Mutating a nanobody against a Parcubacteria protein

The target is a glycosyl transferase family 3 N-terminal domain-containing protein from the Parcubacteria group, possibly just one domain of it: MGHPFAKMFETALSKSTPTDNAVLTEAMRLLGKGYSPEEIFSVLERMSHGRLDDDETEILVEAVEEFETYRP

The binder starts as this nanobody: QVQLQESGGGLVQAGGSLRLSCVASGRTISLDNVVWFRQAPGKERKFVAAILSESLIYAESVKGRFTISRDNAKNTVHLQMNSLKPEDTAVYYCHSRDLETGEQYWGKGTQVTVSS

A model of the two together, with the target as the first chain:
């Protein structure tokens, strides 16, 4: 059973481009609503592993790296 | 060397306003993605607001009071803070990632103090 954020991020990933990272945008919206940056980070990090699509990997890694800076 | 510089902090009474600015020093870089954080003494750094390309995102605690914007002509990002409260007291930091190089830049922070 996947994490609820994972479904949301998969949808955003399908809409993402190199100049418009919808995964990052959705992750930031969750952060603004008060969700844990550690929880958001862990979902993004897990999703970034083992993907065959290089473009998807780049999108997810950018979001992971951004959220790494938000962790205490 | 590229560094972000925050400005516009200061002491203000509750209900007042301040306008923070975030600019790059050294060489010109694009400010497409800028995030503001704040940190009060003894507390964790907290997200305040972000401008990601054209998307504006706010923490619930500042929605309706703070507005983030980018002035592309001046390559500056602003945080307009209205209806300030004592709980807004913190050092405010900006952060940016250069989309072309992937490099991250941080400011040293600007103090905002809101007296009751």
């Amino acid at each position: 059973m996947g994490h609820p954020f994972a479904k949301m991020f998969e949808t955003a990933l399908s809409k993402s481009t190199p100049t418009d990272n919808a995964v990052l945008t959705e992750a930031m919206r969750l952060l603004g609503k008060g969700y844990s940056p550690e929880e958001i980070f862990s979902v993004l990090e897990r999703m970034s592993h083992g993907r065959l699509d290089d473009d998807e990997t780049e999108i997810l890694v950018e979001a992971v790296e951004e959220f790494e800076t938000y962790r205490p | 060397q590229v560094q972000l510089q925050e400005s516009g902090g200061g002491l203000v009474q509750a209900g007042g306003s301040l306008r923070l600015s975030c600019v790059a020093s050294g060489r010109t870089i694009s400010l497409d993605n800028v995030v503001w954080f704040r940190q009060a003494p003894g507390k964790e750094r907290k997200f305040v607001a972000a401008i990601l390309s054209e998307s504006l995102i706010y923490a619930e605690s500042v929605k309706g009071r703070f507005t983030i914007s980018r002035d592309n002509a001046k390559n500056t990002v602003h945080l307009q803070m209205n209806s300030l409260k004592p709980e807004d007291t913190a050092v405010y930091y900006c952060h940016s990632r250069d989309l072309e190089t992937g490099e991250q830049y941080w400011g040293k922070g600007t103090q905002v103090t809101v007296s009751s």

Numbering is sequential along each chain, with no antibody scheme. The site is mostly helical, combining the target's nonpolar Leu24, Met28, Leu31 and Tyr70 with the acidic Glu62, Glu65 and Glu66. The nanobody meets it with both its CDR loops and its framework, where Phe37 lies against the target's Tyr70 and Phe47 covers Met28, Leu31 and Gly32.

Every structure and outcome here is computed, and nothing has been measured. Each trial mutates the working design, the best nanobody so far, and is compared with it.

1. Val35Ser in CDR1 and Leu52Asn in CDR2 replace side chains that rest on the target's Tyr70 and on its Leu24 and Met28, respectively. The variant scores far below the working design and is dropped. It has no reliable predicted pose. Small polar groups probably cover this nonpolar surface poorly, though either mutation could be responsible.

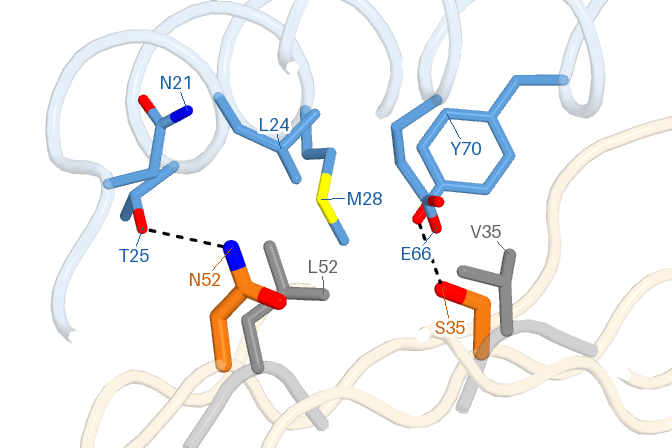
Leu52Asn and Val35Ser near the target's Leu24, Met28 and Tyr70, with old side chains gray, new ones orange and target residues blue. Each close-up shows one of several predicted models, with close polar atoms joined by dashes; the text goes by what most predictions agree on, which may be fewer bonds.

2. Ser30Asp and Asn33Asp alter CDR1 residues that have no consistent contact with the target. The pair scores below the working design and is set aside. Asp30 stays clear of the interface, but Asp33 lies near the target's Glu62, so repulsion between negative charges is a likely cause.

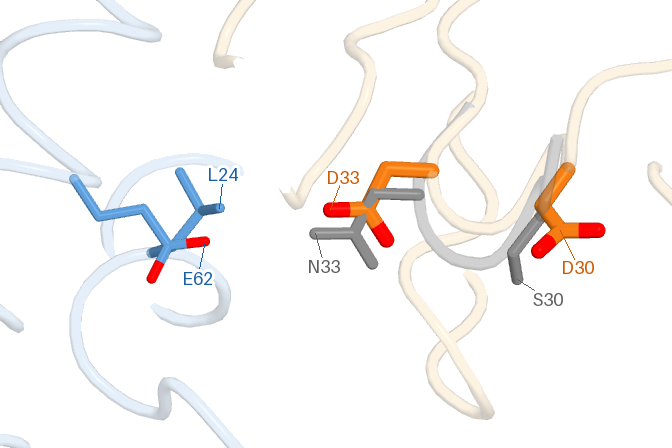
Asn33Asp and Ser30Asp, with the target's Leu24 and Glu62.

3. Asn33Arg puts a positive charge at that same unengaged position. It scores about level with the working design, so Asn33 stays. The arginine touches the target's Leu24 and forms salt bridges with Glu62 and Glu66, while the binder's Arg97 loses its bridge to Glu65. The gains and losses may simply cancel.

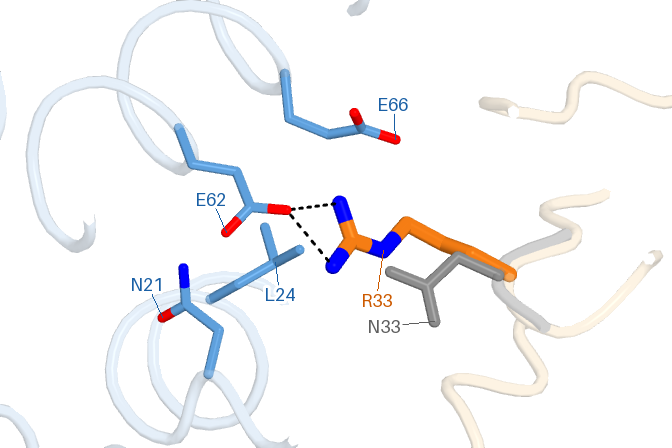
Asn33Arg beside the target's Leu24, Glu62 and Glu66.

4. Ala50Gly trims a CDR2 residue with no steady contact, and Arg97Val removes CDR3's salt bridges to the target's Glu65 and Glu66. The result scores far below the working design and is discarded. No dependable pose emerges. Lost charge pairing could explain this, as could a loop loosened by glycine.

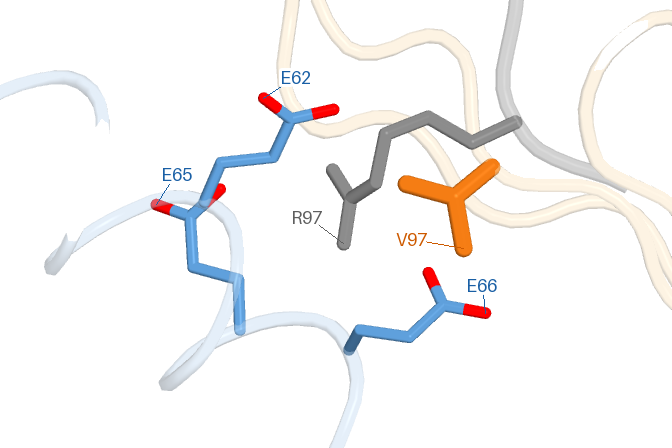
Arg97Val laid onto the working design's pose, near the target's Glu62, Glu65 and Glu66.

5. Ala50Val and Tyr58Leu both fall in CDR2, where the alanine makes no lasting contact and the tyrosine only grazes the target's Gly32. Together they score below the working design, and neither is kept. Val50 now reaches the target's Met28, and Leu58 still grazes Gly32. These contacts do not explain the decline.

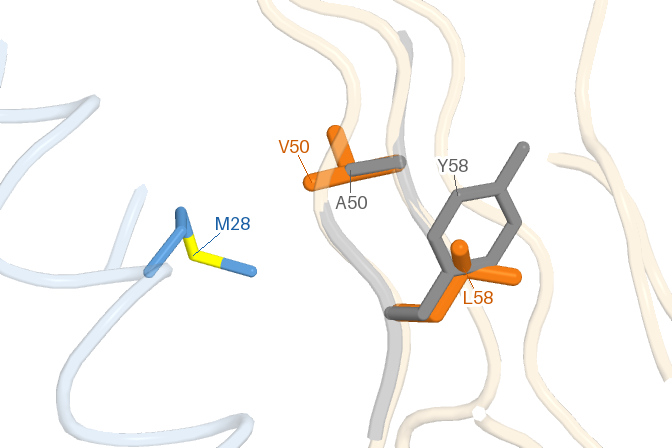
Ala50Val and Tyr58Leu, with the target's Met28.

6. Ser55Asn changes a CDR2 residue that brushes the target's Thr25 and Arg29, while Arg97Lys swaps the side chain bridging to its Glu65 and Glu66. This variant scores above the working design and takes its place. Asn55 hydrogen-bonds to the target's Asp20 and rests on Thr25, and Lys97 lies along Glu66, keeping that salt bridge. The longer reach of asparagine may help, but the credit cannot be divided.

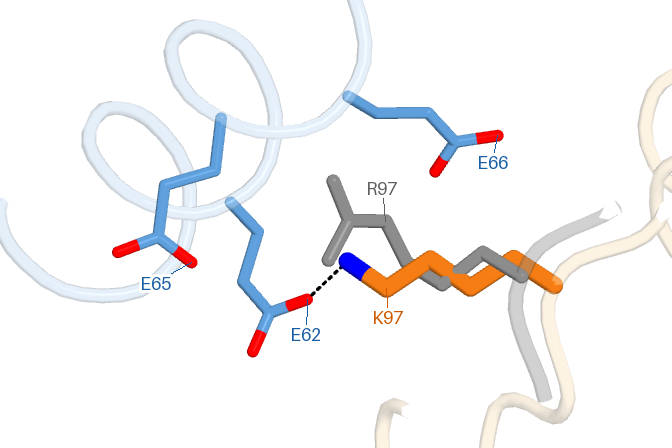
Arg97Lys facing the target's Glu62, Glu65 and Glu66.

7. Lys97Tyr exchanges the lysine paired with the target's Glu66 for an aromatic ring. It scores far below the working design, and the lysine remains. Tyr97 leans on the target's Glu62 and other contacts shift, with the binder's His95 leaving Tyr70 and bonding to Glu66. A bulky, neutral ring seems to suit this acidic patch less than a flexible cation.

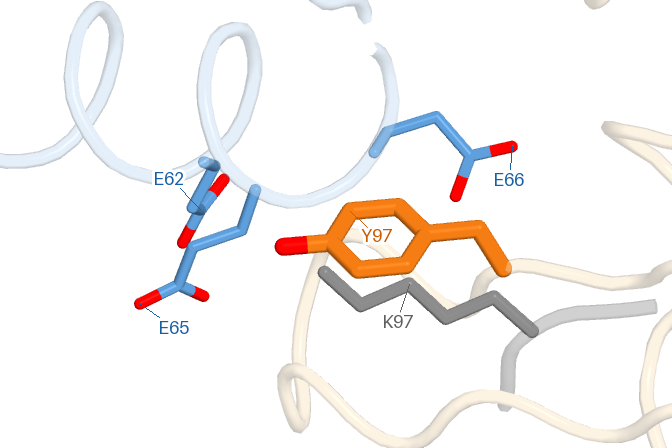
Lys97Tyr with the target's Glu62, Glu65 and Glu66.

8. Ile57Val removes a methyl group from a CDR2 side chain lying across the target's Thr25, Met28 and Arg29. The variant scores above the working design and is carried forward. Val57 keeps Met28 and Arg29 but gives up Thr25, and the binder's His95 gains contact with the target's Thr69. Perhaps the smaller side chain lets the nanobody settle more comfortably.

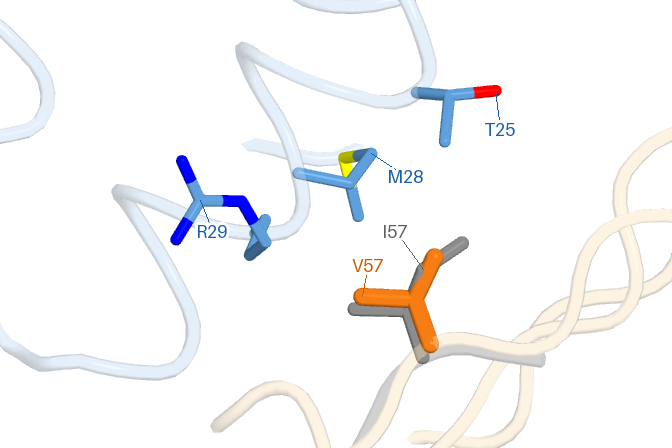
Ile57Val against the target's Thr25, Met28 and Arg29.

9. Leu52Val shortens the residue now covering the target's Leu24, Thr25 and Met28, and Ala59Phe enlarges a CDR2 residue that skims its Gly32. Scoring far below the working design, the pair is dropped. Val52 reaches only Leu24, Phe59 presses on Gly32, and the binder's Asn55 loses its bond to the target's Asp20. Valine may be too short, or the new ring may displace the loop.

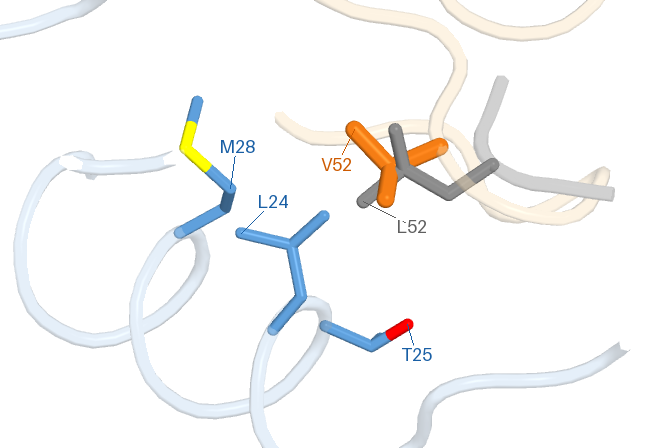
Leu52Val near the target's Leu24, Thr25 and Met28.

10. Asn55Phe replaces the amide that bonds to the target's Asp20 and touches Thr25. On its own it scores far below the working design, so Asn55 is retained. The ring hardly meets either residue. The binder's Leu52 also slips off the target's Leu24, and Asn33 loses a hydrogen bond it had acquired to Glu66. This polar spot probably accommodates a large hydrophobic group badly.

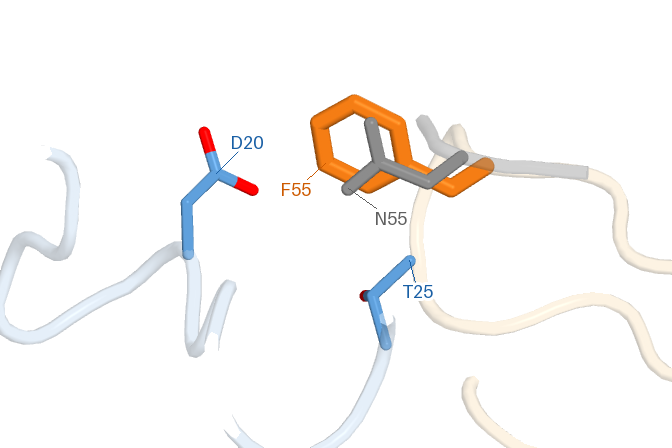
Asn55Phe beside the target's Asp20 and Thr25.

11. Glu54Ser removes a CDR2 charge with no regular contact, and Gln104Tyr replaces a CDR3 residue that now hydrogen-bonds to the target's Thr69. The combination scores above the working design and succeeds it. Tyr104 lies across the target's Glu66 and Thr69, and Ser54 brushes Asp20. The binder's His95 takes up a hydrogen bond to Thr69, while Lys97 loses its salt bridge to Glu66. Broader packing by the ring and less negative charge near Asp20 could both contribute.

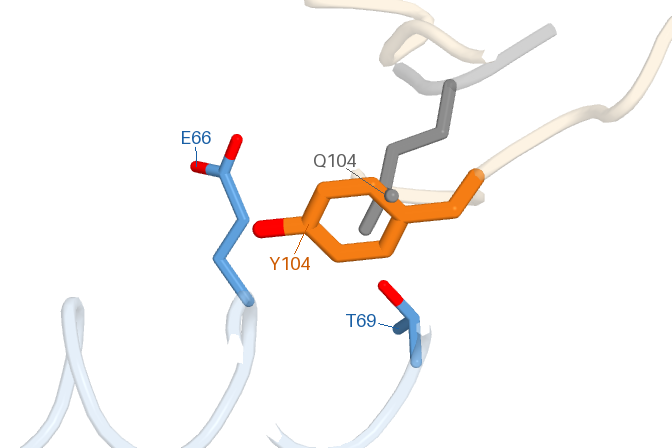
Gln104Tyr over the target's Glu66 and Thr69.

12. Leu52Asp puts a charge in place of the leucine on the target's Leu24, Thr25 and Met28, and Tyr104Phe strips the hydroxyl from the ring on its Glu66 and Thr69. The variant scores far below the working design and is abandoned. Its placement on the target is uncertain. A carboxylate against nonpolar surface is the likelier culprit, although the hydroxyl is not tested separately.

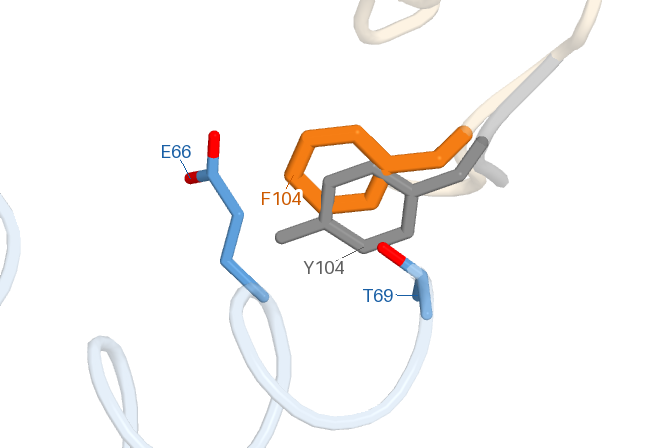
Tyr104Phe laid onto the working design's pose, with the target's Glu66 and Thr69.

13. Asn33Phe removes a hydrogen bond to the target's Glu66, and Tyr104Asn removes the ring covering Glu66 and Thr69. These mutations score far below the working design and go no further. Phe33 touches the target's Leu24, Asn104 scarcely reaches the tyrosine's partners, and the binder's His95 lets go of Thr69 and Tyr70. A new salt bridge from Lys97 to the target's Glu65 apparently cannot make up for these losses.

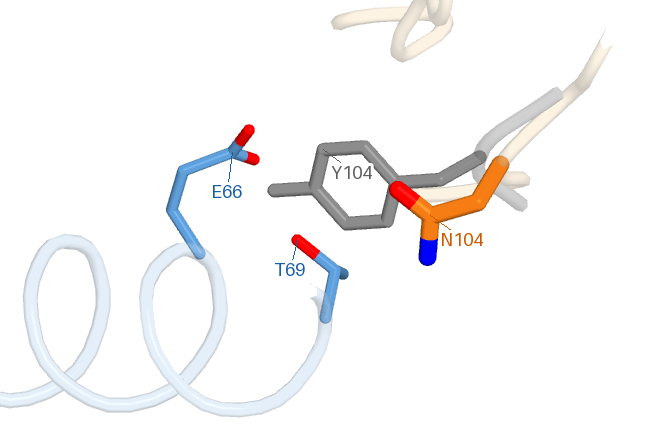
Tyr104Asn near the target's Glu66 and Thr69.

14. Leu52Ile reshapes the side chain on the target's Leu24, Thr25 and Met28, while Val57Ile restores the original residue next to its Met28 and Arg29. The variant scores about the same as the working design, which stays in place. Ile52 keeps Leu24 and Met28, Ile57 picks up Thr25, and the binder's Asn55 loses its bond to the target's Asp20. Similar nonpolar coverage may explain the tie, though opposing effects could be hidden in it.

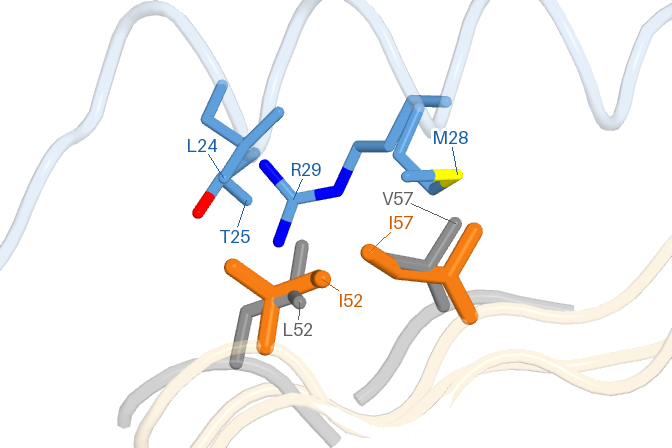
Leu52Ile and Val57Ile against the target's Leu24, Thr25, Met28 and Arg29.

15. Asn33Asp charges the residue bonded to the target's Glu66, and Tyr104Gln returns glutamine to the position over Glu66 and Thr69. The pair scores below the working design and is not adopted. Asp33 sits against the like-charged Glu66, and Gln104 only skims Thr69. The binder's Lys97 regains its salt bridge, but His95 loses its hydrogen bond. Repulsion and thinner packing are both plausible causes.

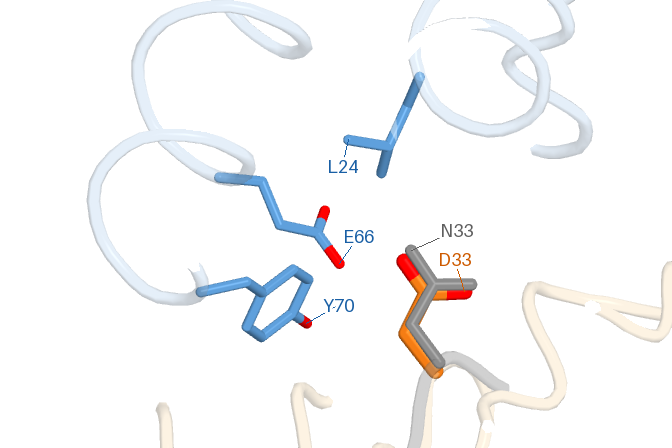
Asn33Asp with the target's Leu24, Glu66 and Tyr70.

16. Leu52Phe enlarges the residue on the target's Leu24, Thr25 and Met28, and His95Phe replaces the CDR3 histidine that bonds to its Thr69 and rests on Tyr70. This variant scores far below the working design and is left behind. Phe52 keeps the leucine's partners and adds Tyr70, whereas Phe95 hardly touches Tyr70 and cannot form the side-chain hydrogen bond. That loss, or crowding at position 52, may outweigh the extra contact.

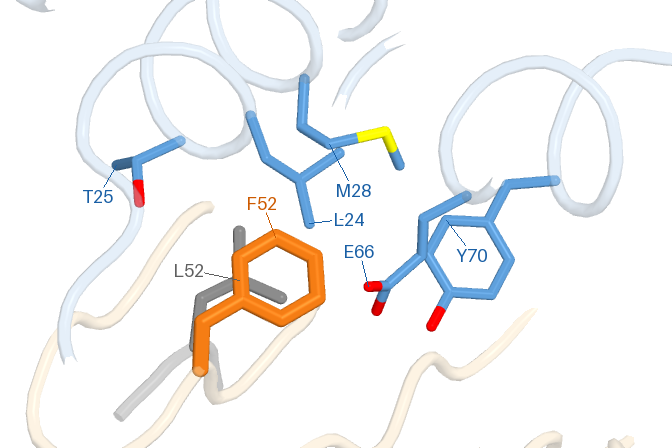
Leu52Phe among the target's Leu24, Thr25, Met28, Glu66 and Tyr70.

The best design overall comes from trial 11 and carries Glu54Ser, Ser55Asn, Ile57Val, Arg97Lys and Gln104Tyr. It scores far above the starting nanobody, with a confidently predicted interface.

Its sequence is: QVQLQESGGGLVQAGGSLRLSCVASGRTISLDNVVWFRQAPGKERKFVAAILSSNLVYAESVKGRFTISRDNAKNTVHLQMNSLKPEDTAVYYCHSKDLETGEYYWGKGTQVTVSS

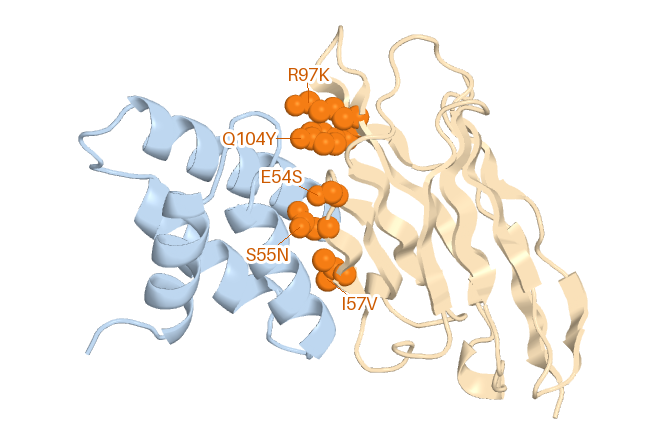
The final complex, with the target pale blue, the binder pale orange and the side chains that differ from the start as orange spheres.

For this target, the predictions favor a nonpolar center with polar edges. The binder's Phe47, Leu52 and Val57 cover the surface around the target's Met28, while Val35 and Phe37 meet Tyr70. Position 52 appears to suit leucine or isoleucine, since variants with smaller, polar or aromatic residues there all fare badly, though always alongside another mutation. At 57, valine is preferred when changed alone. The framework also contributes through Glu44 on the target's Pro72 and a backbone hydrogen bond from Glu60 to Gly32, neither of which is tested.

At the edges, the predictions favor a compact polar residue at binder position 55 for the target's Asp20, a hydrogen-bonding Asn33 for Glu66, His95 for Thr69 and Tyr70, and a broad Tyr104 over Glu66 and Thr69. Lysine is favored over tyrosine at 97, even though it has no steady salt bridge in the final model. They argue against an acid at 33 and bulky rings at 55 or 97, and they give no reason to add contacts or salt bridges for their own sake.